Our target is a FlgD Ig-like domain-containing protein from an unclassified Candidatus Stahlbacteria organism, and the sequence may cover just one domain of it. The site spans several strands and their adjoining loops, which a nanobody approaches with its CDR3 loop.

Here is the target: MKKILLFFLLFTFSGCDIVEVETKGIIKNLRFSPSAFDPYRGNTKIRYSLSKSATVTIWIERDEKLVRNIATDIKETQGTHEHSWLGGDNTQHFVSVGTYIGVVVTGDERGEATVEVFHW

And here is the starting nanobody: QVQLVESGGGLVQAGDSLTLSCAASGRTFSLYTMGWFRQHPGKEREFVASIDSSGDSTYYADSVKGRFTISRDDVKNMVYLQMNSLKPEDTAVYYCAADSPQILTRLRMAYRYWGQGTQVTVSS

The two are predicted to dock like this:
């Protein structure tokens, strides 16, 4: 298994030393696609990549309150994942216009992305 | 905001029982999933048990299943961890946690609020 390690050299160089920094965290490229949508006309997907297998939990919130549970303690392999959100809360009513936060957690990491809900 | 305060830790012998308590204050306690985690010396926090906001569903780590019981009292705003048949391997700092999104999960990063911890030491 290859690791890209962070190295900081504390000595003077006549040239530039470029050190590749090991990417911290296993959740990459967390976003919604589309980043804005009308629930009456379509949906969105929360998308991300995992750099290694992990157990994840995913939800939608606003103002630190649960809006929708997407997935709980599911096992996901290394690679790209996506989960749909139709713009509904946990009682299956479409949410009001505004900014919502999608949260993806693992045992060691929490990632967040925003999505805009509008009505055309 | 939720504030959590654990109590009931101490030094016990292997085979003993101990009850940990977690007093919650602040926002309405009945809306939270509550959990217990523990941290062994030199290790990361690990999941122990969780209980949903209604008290109807509980989850346990395999290492404690059958020995530990989580419960809640929404009148007193308390969460308990009854620990039976304690082993030296149970020695850890025990943390109470609250999950503001109200999701019953074992993943520590879902829990937004944490107590300061209480030490449990089990001698052989």
């Amino acid at each position: 298994m290859k690791k890209i390690l962070l190295f900081f050299l504390l000595f003077t160089f006549s040239g530039c030393d470029i050190v590749e920094v090991e990417t911290k965290g296993i959740i990459k490229n967390l976003r919604f696609s589309p980043s804005a949508f009308d629930p009456y006309r379509g949906n969105t997907k929360i998308r991300y990549s995992l750099s290694k297998s992990a157990t994840v939990t995913i939800w939608i919130e606003r103002d630190e309150k649960l809006v929708r549970n997407i997935a709980t303690d599911i096992k996901e392999t290394q690679g790209t994942h996506e989960h749909s959100w139709l713009g509904g809360d946990n009682t299956q009513h479409f949410v009001s216009v505004g900014t919502y936060i999608g949260v993806v957690v693992t045992g060691d990491e929490r990632g967040e992305a925003t999505v805009e809900v509008f009505h055309w | 905001q939720v504030q959590l305060v654990e109590s009931g830790g101490g030094l016990v012998q292997a085979g003993d029982s101990l009850t940990l308590s977690c007093a919650a204050s602040g926002r309405t306690f009945s809306l939270y999933t509550m959990g217990w985690f523990r941290q062994h010396p030199g290790k990361e926090r690990e999941f122990v048990a969780s209980i949903d906001s209604s008290g109807d569903s509980t989850y346990y780590a395999d290492s404690v299943k059958g020995r530990f019981t989580i419960s809640r009292d929404d009148v007193k705003n308390m969460v308990y961890l009854q620990m039976n048949s304690l082993k030296p391997e149970d020695t850890a700092v025990y943390y109470c946690a609250a999950d503001s999104p109200q999701i019953l999960t074992r993943l520590r990063m879902a829990y937004r609020y944490w107590g300061q911890g209480t030490q449990v030491t089990v001698s052989s």

We number residues sequentially along each chain, rather than by an antibody scheme. Every structure and binding outcome here comes from computational prediction, with nothing measured in the lab. Each candidate is built from, and compared with, the best design so far, which we call the template.

## Candidate 1: Arg106Asn/Arg112Phe

We begin with two CDR3 arginines. Arg106 rests against target Asp73 and hydrogen-bonds to it through the backbone, while Arg112 forms salt bridges with target Glu61 and Glu64. The candidate is predicted to bind far worse, and the model cannot place it reliably. Losing positive charge beside acidic residues is a plausible cause, though we cannot separate the two changes.

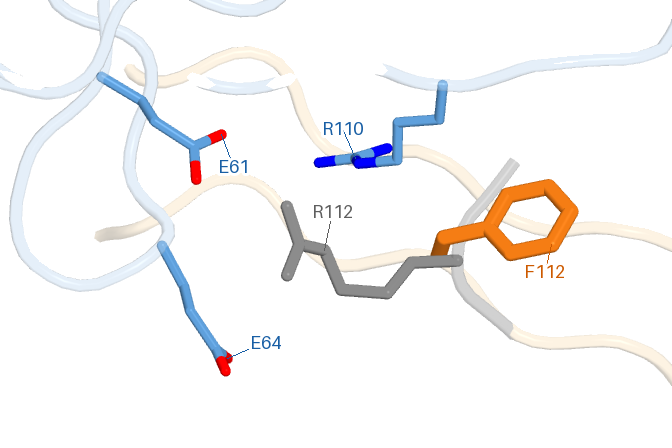
Arg112Phe, laid onto the template's pose near target Glu61, Glu64 and Arg110, with the old side chain gray, the new one orange and target residues blue. In every panel, a dashed line is a polar contact in that particular model; the description keeps to bonds found in a majority of the models.

## Candidate 2: Leu107Lys

In CDR3, Leu107 nestles among target Thr55, Val56, Thr57, Val105 and Thr106. Lysine makes a much poorer predicted binder, with no dependable pose. This uncharged patch probably offers nothing to repay burying a charge.

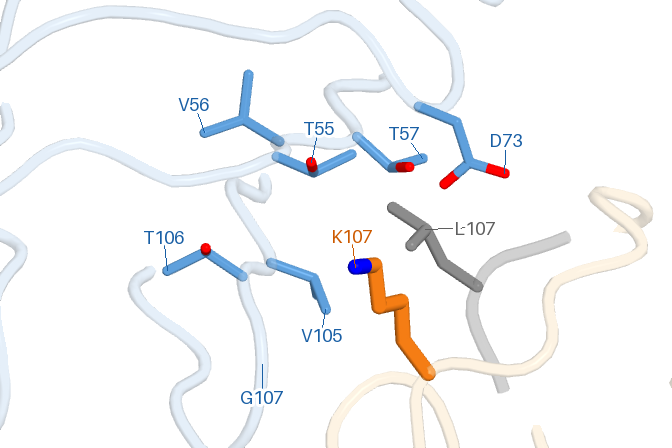
Leu107Lys among target Thr55, Val56, Thr57, Val105 and Thr106.

## Candidate 3: Ser100Arg/Pro101Ile

Early in CDR3, Ser100 grazes target Glu64, and Pro101 lies against target Trp59 and Leu66. This pair is predicted to bind better and becomes the template. Arg100 leans on target Lys65 despite their like charges, and Ile101 keeps the Trp59 contact. Isoleucine may suit that aromatic surface or free the backbone, but we cannot yet credit either change.

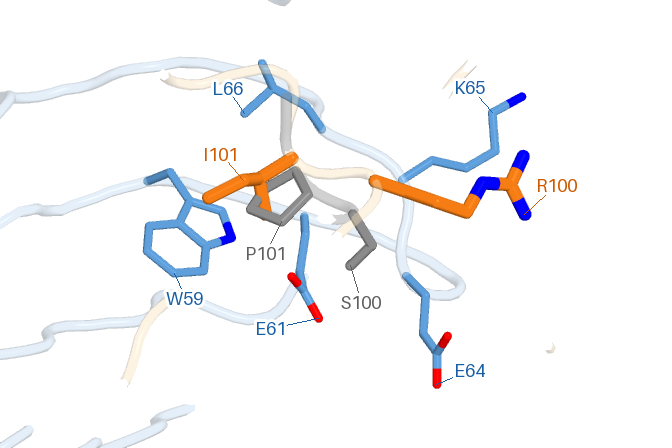
Ser100Arg/Pro101Ile beside target Trp59, Glu64, Lys65 and Leu66.

## Candidate 4: Arg112Leu

Now Arg112, the partner of target Glu61 and Glu64, changes alone. We get a poorer predicted binder. Leucine only brushes target Arg110, and the binder also loses Tyr113's hydrogen bond to target Glu64 and Arg100's contact with target Lys65. The salt bridges likely secure this edge of the interface.

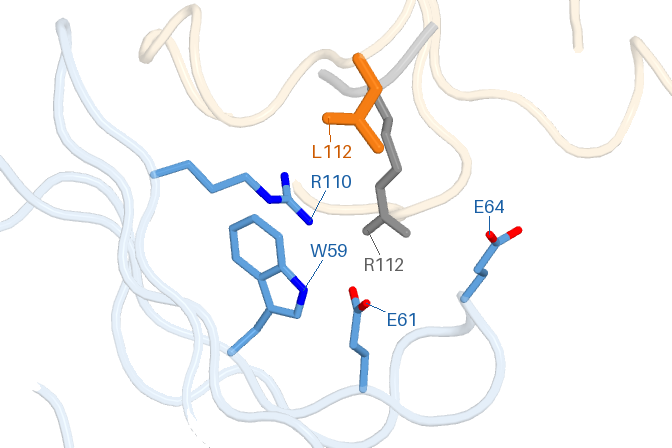
Arg112Leu near target Glu61, Glu64 and Arg110.

## Candidate 5: Met109Asp

Met109 of CDR3 stretches across target Val105, Asp108, Glu109 and Arg110, with a backbone hydrogen bond to the last. With aspartate, the nanobody is predicted to bind much worse, and its placement becomes uncertain. A short acid presumably loses the nonpolar contact while facing repulsion from the target's own acids.

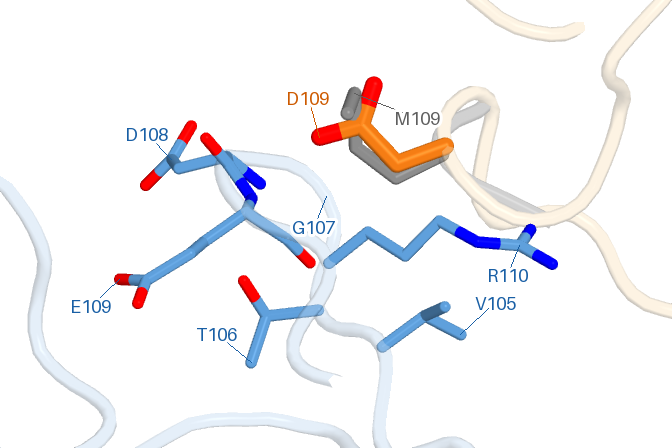
Met109Asp beside target Val105, Asp108, Glu109 and Arg110.

## Candidate 6: Thr33Val

Over in CDR1, Thr33 has no lasting contact with the target. Valine gives a better predicted binder, so we carry it forward. It makes no consistent contact either, leaving the gain unexplained at the interface. Perhaps a methyl in place of the hydroxyl improves packing within the nanobody.

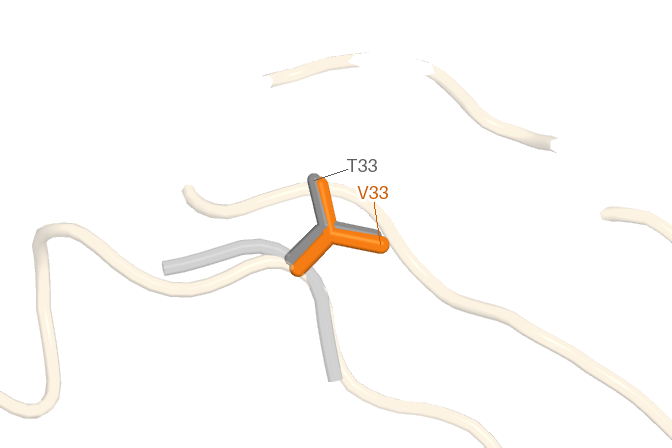
Thr33Val, with no target residue close enough to draw.

## Candidate 7: Arg100Ser

Here Arg100, which lies against target Lys65, returns to serine. The candidate is predicted to bind about as well, and the template keeps arginine. Serine hydrogen-bonds to the backbone of target Glu64, while binder Arg112 loses its salt bridge to that residue. These effects may cancel, and the tie suggests that Ile101 supplied the gain in candidate 3.

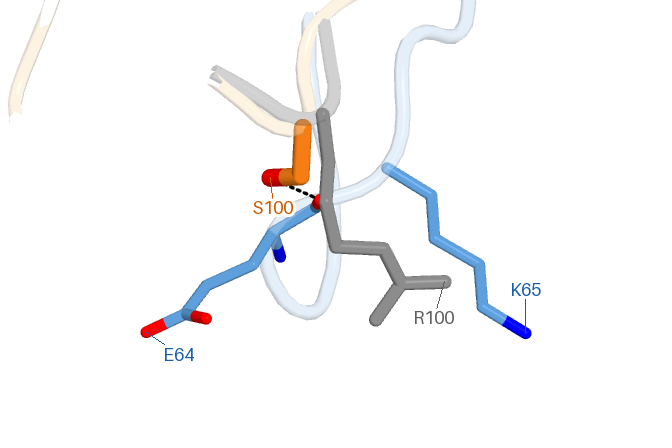
Arg100Ser beside target Glu64 and Lys65.

## Candidate 8: Thr105Ile

Midway along CDR3, Thr105 touches target Thr57 and hydrogen-bonds to both it and Asp73. The isoleucine version is a far poorer predicted binder. The new residue holds no stable contact, and although binder Leu104 now reaches target Thr57, binder Ile103, Arg106 and Leu107 each lose an interaction. The threonine hydroxyl seems to pin this whole stretch in place.

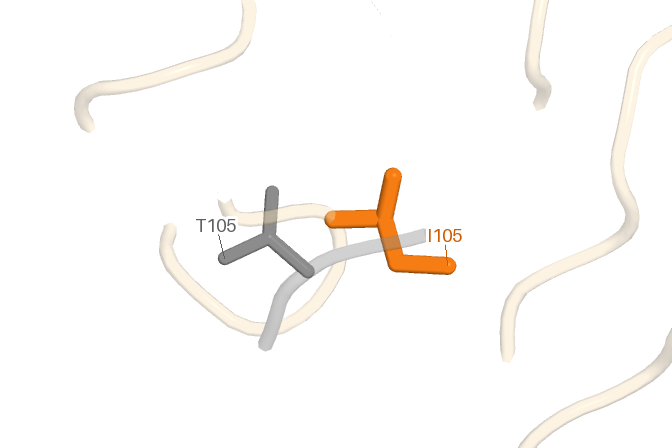
Thr105Ile, with the old binder laid onto the new pose and no target residue near enough to show.

## Candidate 9: Gln102Asp

Gln102 in CDR3 only skims target Leu66. With aspartate here, the design is predicted to bind better, and it becomes our template. Aspartate touches Leu66 just as lightly, so the contacts do not explain the gain. An effect on loop shape is possible.

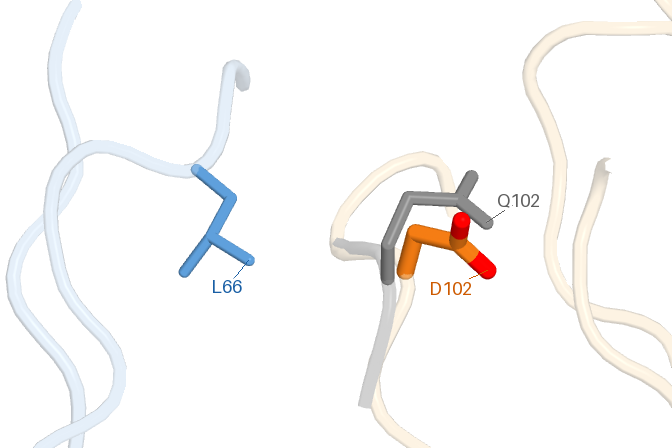
Gln102Asp near target Leu66.

## Candidate 10: Arg112His

In this template, Arg112 pairs with target Glu61 and lies against target Glu64 and Arg110. Histidine yields a poorer predicted binder. It loses the salt bridge and merely grazes Arg110. Shorter and mostly uncharged, it probably shares leucine's inability to engage the acids.

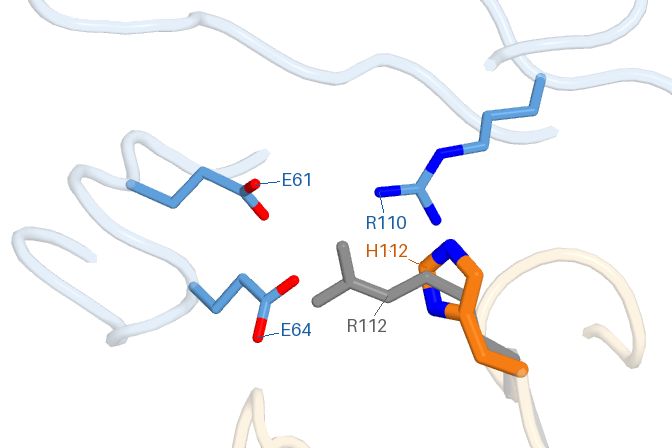
Arg112His near target Glu61, Glu64 and Arg110.

## Candidate 11: Ile103Met/Arg106Gln

Ile103 of CDR3 covers target Trp59, Leu66, Asn69 and Thr72, and Arg106 sits against target Asp73. Together, the changes are predicted to bind worse. Methionine keeps those contacts and adds target Thr57, which binder Thr105 no longer rests against. Glutamine retains only the backbone bond to Asp73. Either crowding near Thr57 or the missing charge could be responsible.

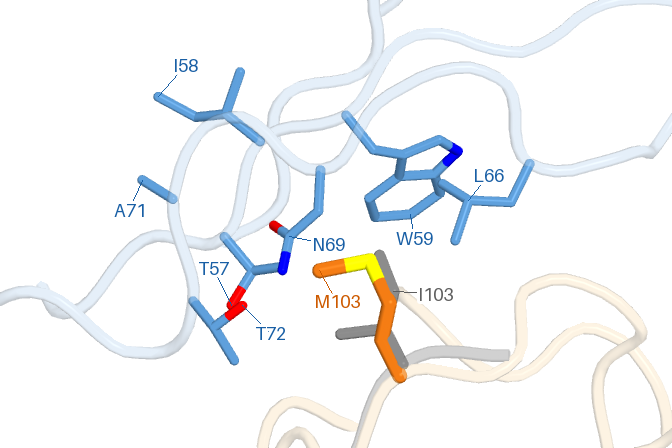
Ile103Met among target Thr57, Trp59, Leu66, Asn69 and Thr72.

## Candidate 12: Ile101Val

By now, Ile101 touches target Trp59, Glu61, Lys65 and Leu66. Valine makes a comparable predicted binder, and isoleucine stays. Only the Lys65 contact goes, suggesting that the smaller branched side chain still covers the surface that matters.

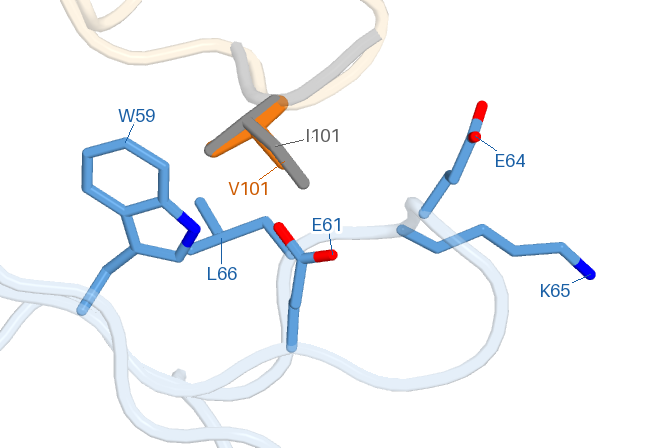
Ile101Val beside target Trp59, Glu61, Lys65 and Leu66.

## Candidate 13: Arg108Glu

Arg108 in CDR3 lies along target Gly107, hydrogen-bonds to its backbone and forms a salt bridge with target Asp108. Reversing the charge gives a poorer predicted binder. Glutamate keeps only a faint touch on Gly107, though binder Met109 picks up target Lys2. An acid can neither donate that hydrogen bond nor pair with aspartate, which likely explains the loss.

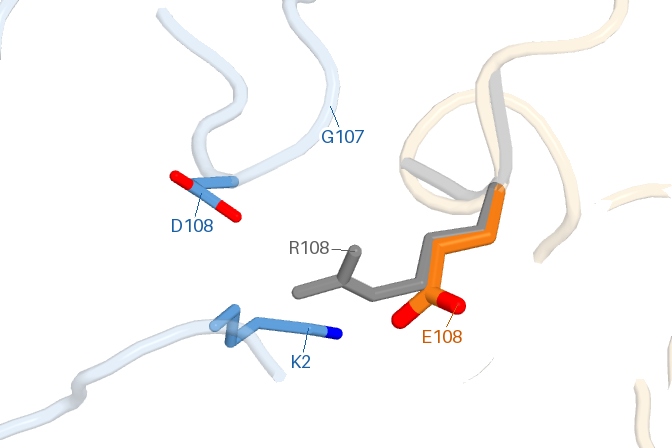
Arg108Glu near target Lys2, Gly107 and Asp108.

## Candidate 14: Arg108Tyr

The same arginine, with its links to target Gly107 and Asp108, now becomes tyrosine. This candidate is predicted to bind worse. The ring hardly meets Gly107 and replaces neither polar interaction. Since a neutral residue also falls short, the loss of arginine's bonds seems to matter even without charge repulsion.

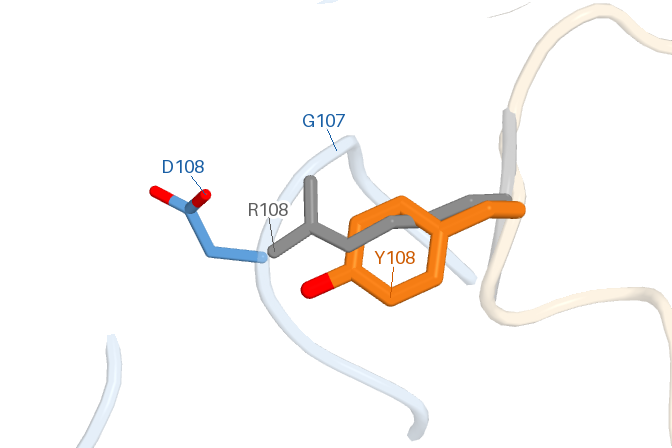
Arg108Tyr beside target Gly107 and Asp108.

## Candidate 15: Tyr59Met/Leu107Phe

Tyr59 in CDR2 brushes target Asp73, while Leu107 occupies the patch of target Thr55, Val56, Thr57, Val105 and Thr106. The result is a much poorer predicted binder. Methionine still brushes Asp73, and phenylalanine keeps leucine's contacts and adds target Gly107. But binder Thr105 loses its hydrogen bonds to target Thr57 and Asp73. The bulkier ring may lever it away, although the CDR2 change could contribute.

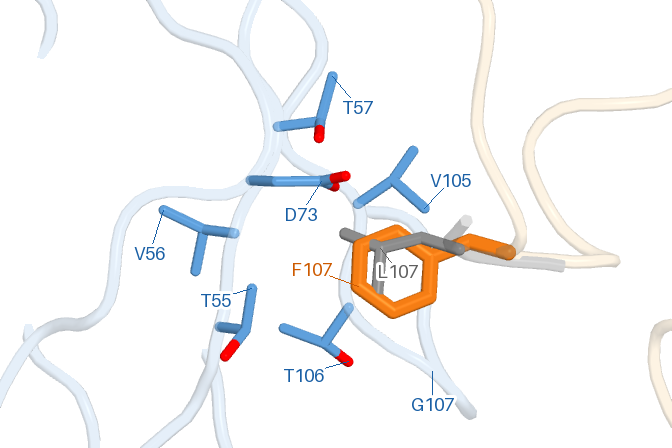
Leu107Phe among target Thr55, Val56, Thr57, Val105, Thr106 and Gly107.

## Candidate 16: Arg106Ile/Ala110Ser

Arg106 contacts target Asp73, and Ala110, also in CDR3, tucks against target Trp59. This combination is predicted to bind far worse, with no trustworthy pose to inspect. We might suspect the lost charge beside Asp73 or a hydroxyl pressed against the tryptophan, but neither is tested alone.

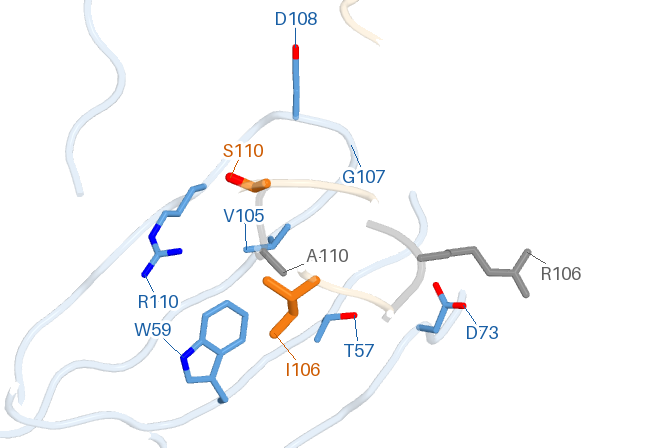
Arg106Ile/Ala110Ser near target Thr57, Trp59 and Asp73.

## Candidate 17: Asp102Ala

Asp102 makes only a glancing contact with target Leu66. Alanine turns the design into a far poorer predicted binder. That light contact disappears, and binder Ile101 gains target Glu64, while binder Thr105 and Arg106 lose their close fit against target Thr57 and Asp73, respectively. With aspartate ahead of glutamine and alanine well behind, a polar side chain here may help shape the loop.

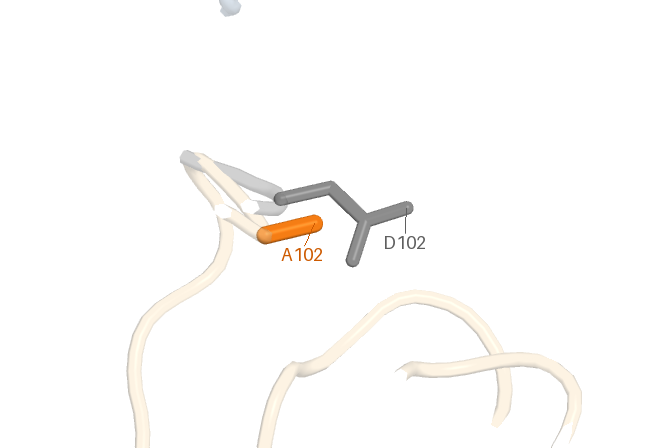
Asp102Ala, with no target residue within drawing range.

That leaves candidate 9 as the best design, carrying Thr33Val/Ser100Arg/Pro101Ile/Gln102Asp. It is predicted to bind far better than the start, with a confidently modelled interface.

Here is its sequence: QVQLVESGGGLVQAGDSLTLSCAASGRTFSLYVMGWFRQHPGKEREFVASIDSSGDSTYYADSVKGRFTISRDDVKNMVYLQMNSLKPEDTAVYYCAADRIDILTRLRMAYRYWGQGTQVTVSS

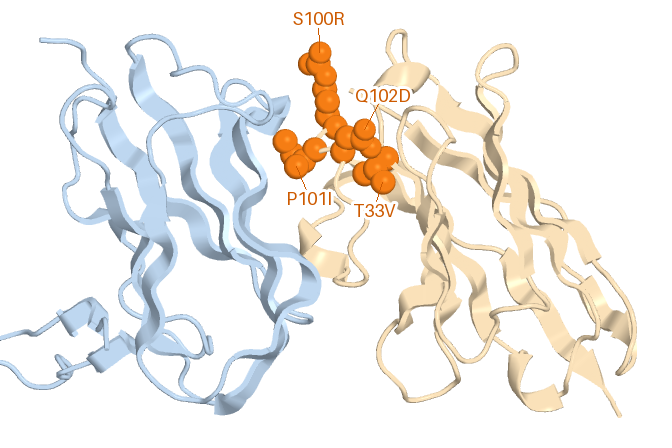
The final complex, with the target pale blue, the binder pale orange and the side chains that differ from the start as orange spheres.

So what does this target want? The predictions favor a CDR3 that lays nonpolar side chains across its strands: isoleucine or valine at binder position 101 against target Trp59 and Leu66, leucine at 107 and methionine at 109. They also favor binder Thr105 for its hydrogen bonds to target Thr57 and Asp73, and arginines at 108 and 112 facing target Asp108 and Glu61. Binder Ile103, Arg106 and Ala110 look worth keeping, though each is changed only in a pair.

Binder position 100 accepts serine or arginine, while Val33 and Asp102 are predicted to help despite little or no direct contact. The changes to avoid are lysine at 107, aspartate at 109, losing the hydroxyl at 105, giving up the arginine at 108 or 112, and trimming 102 to alanine. Extra bulk at 107 is also suspect.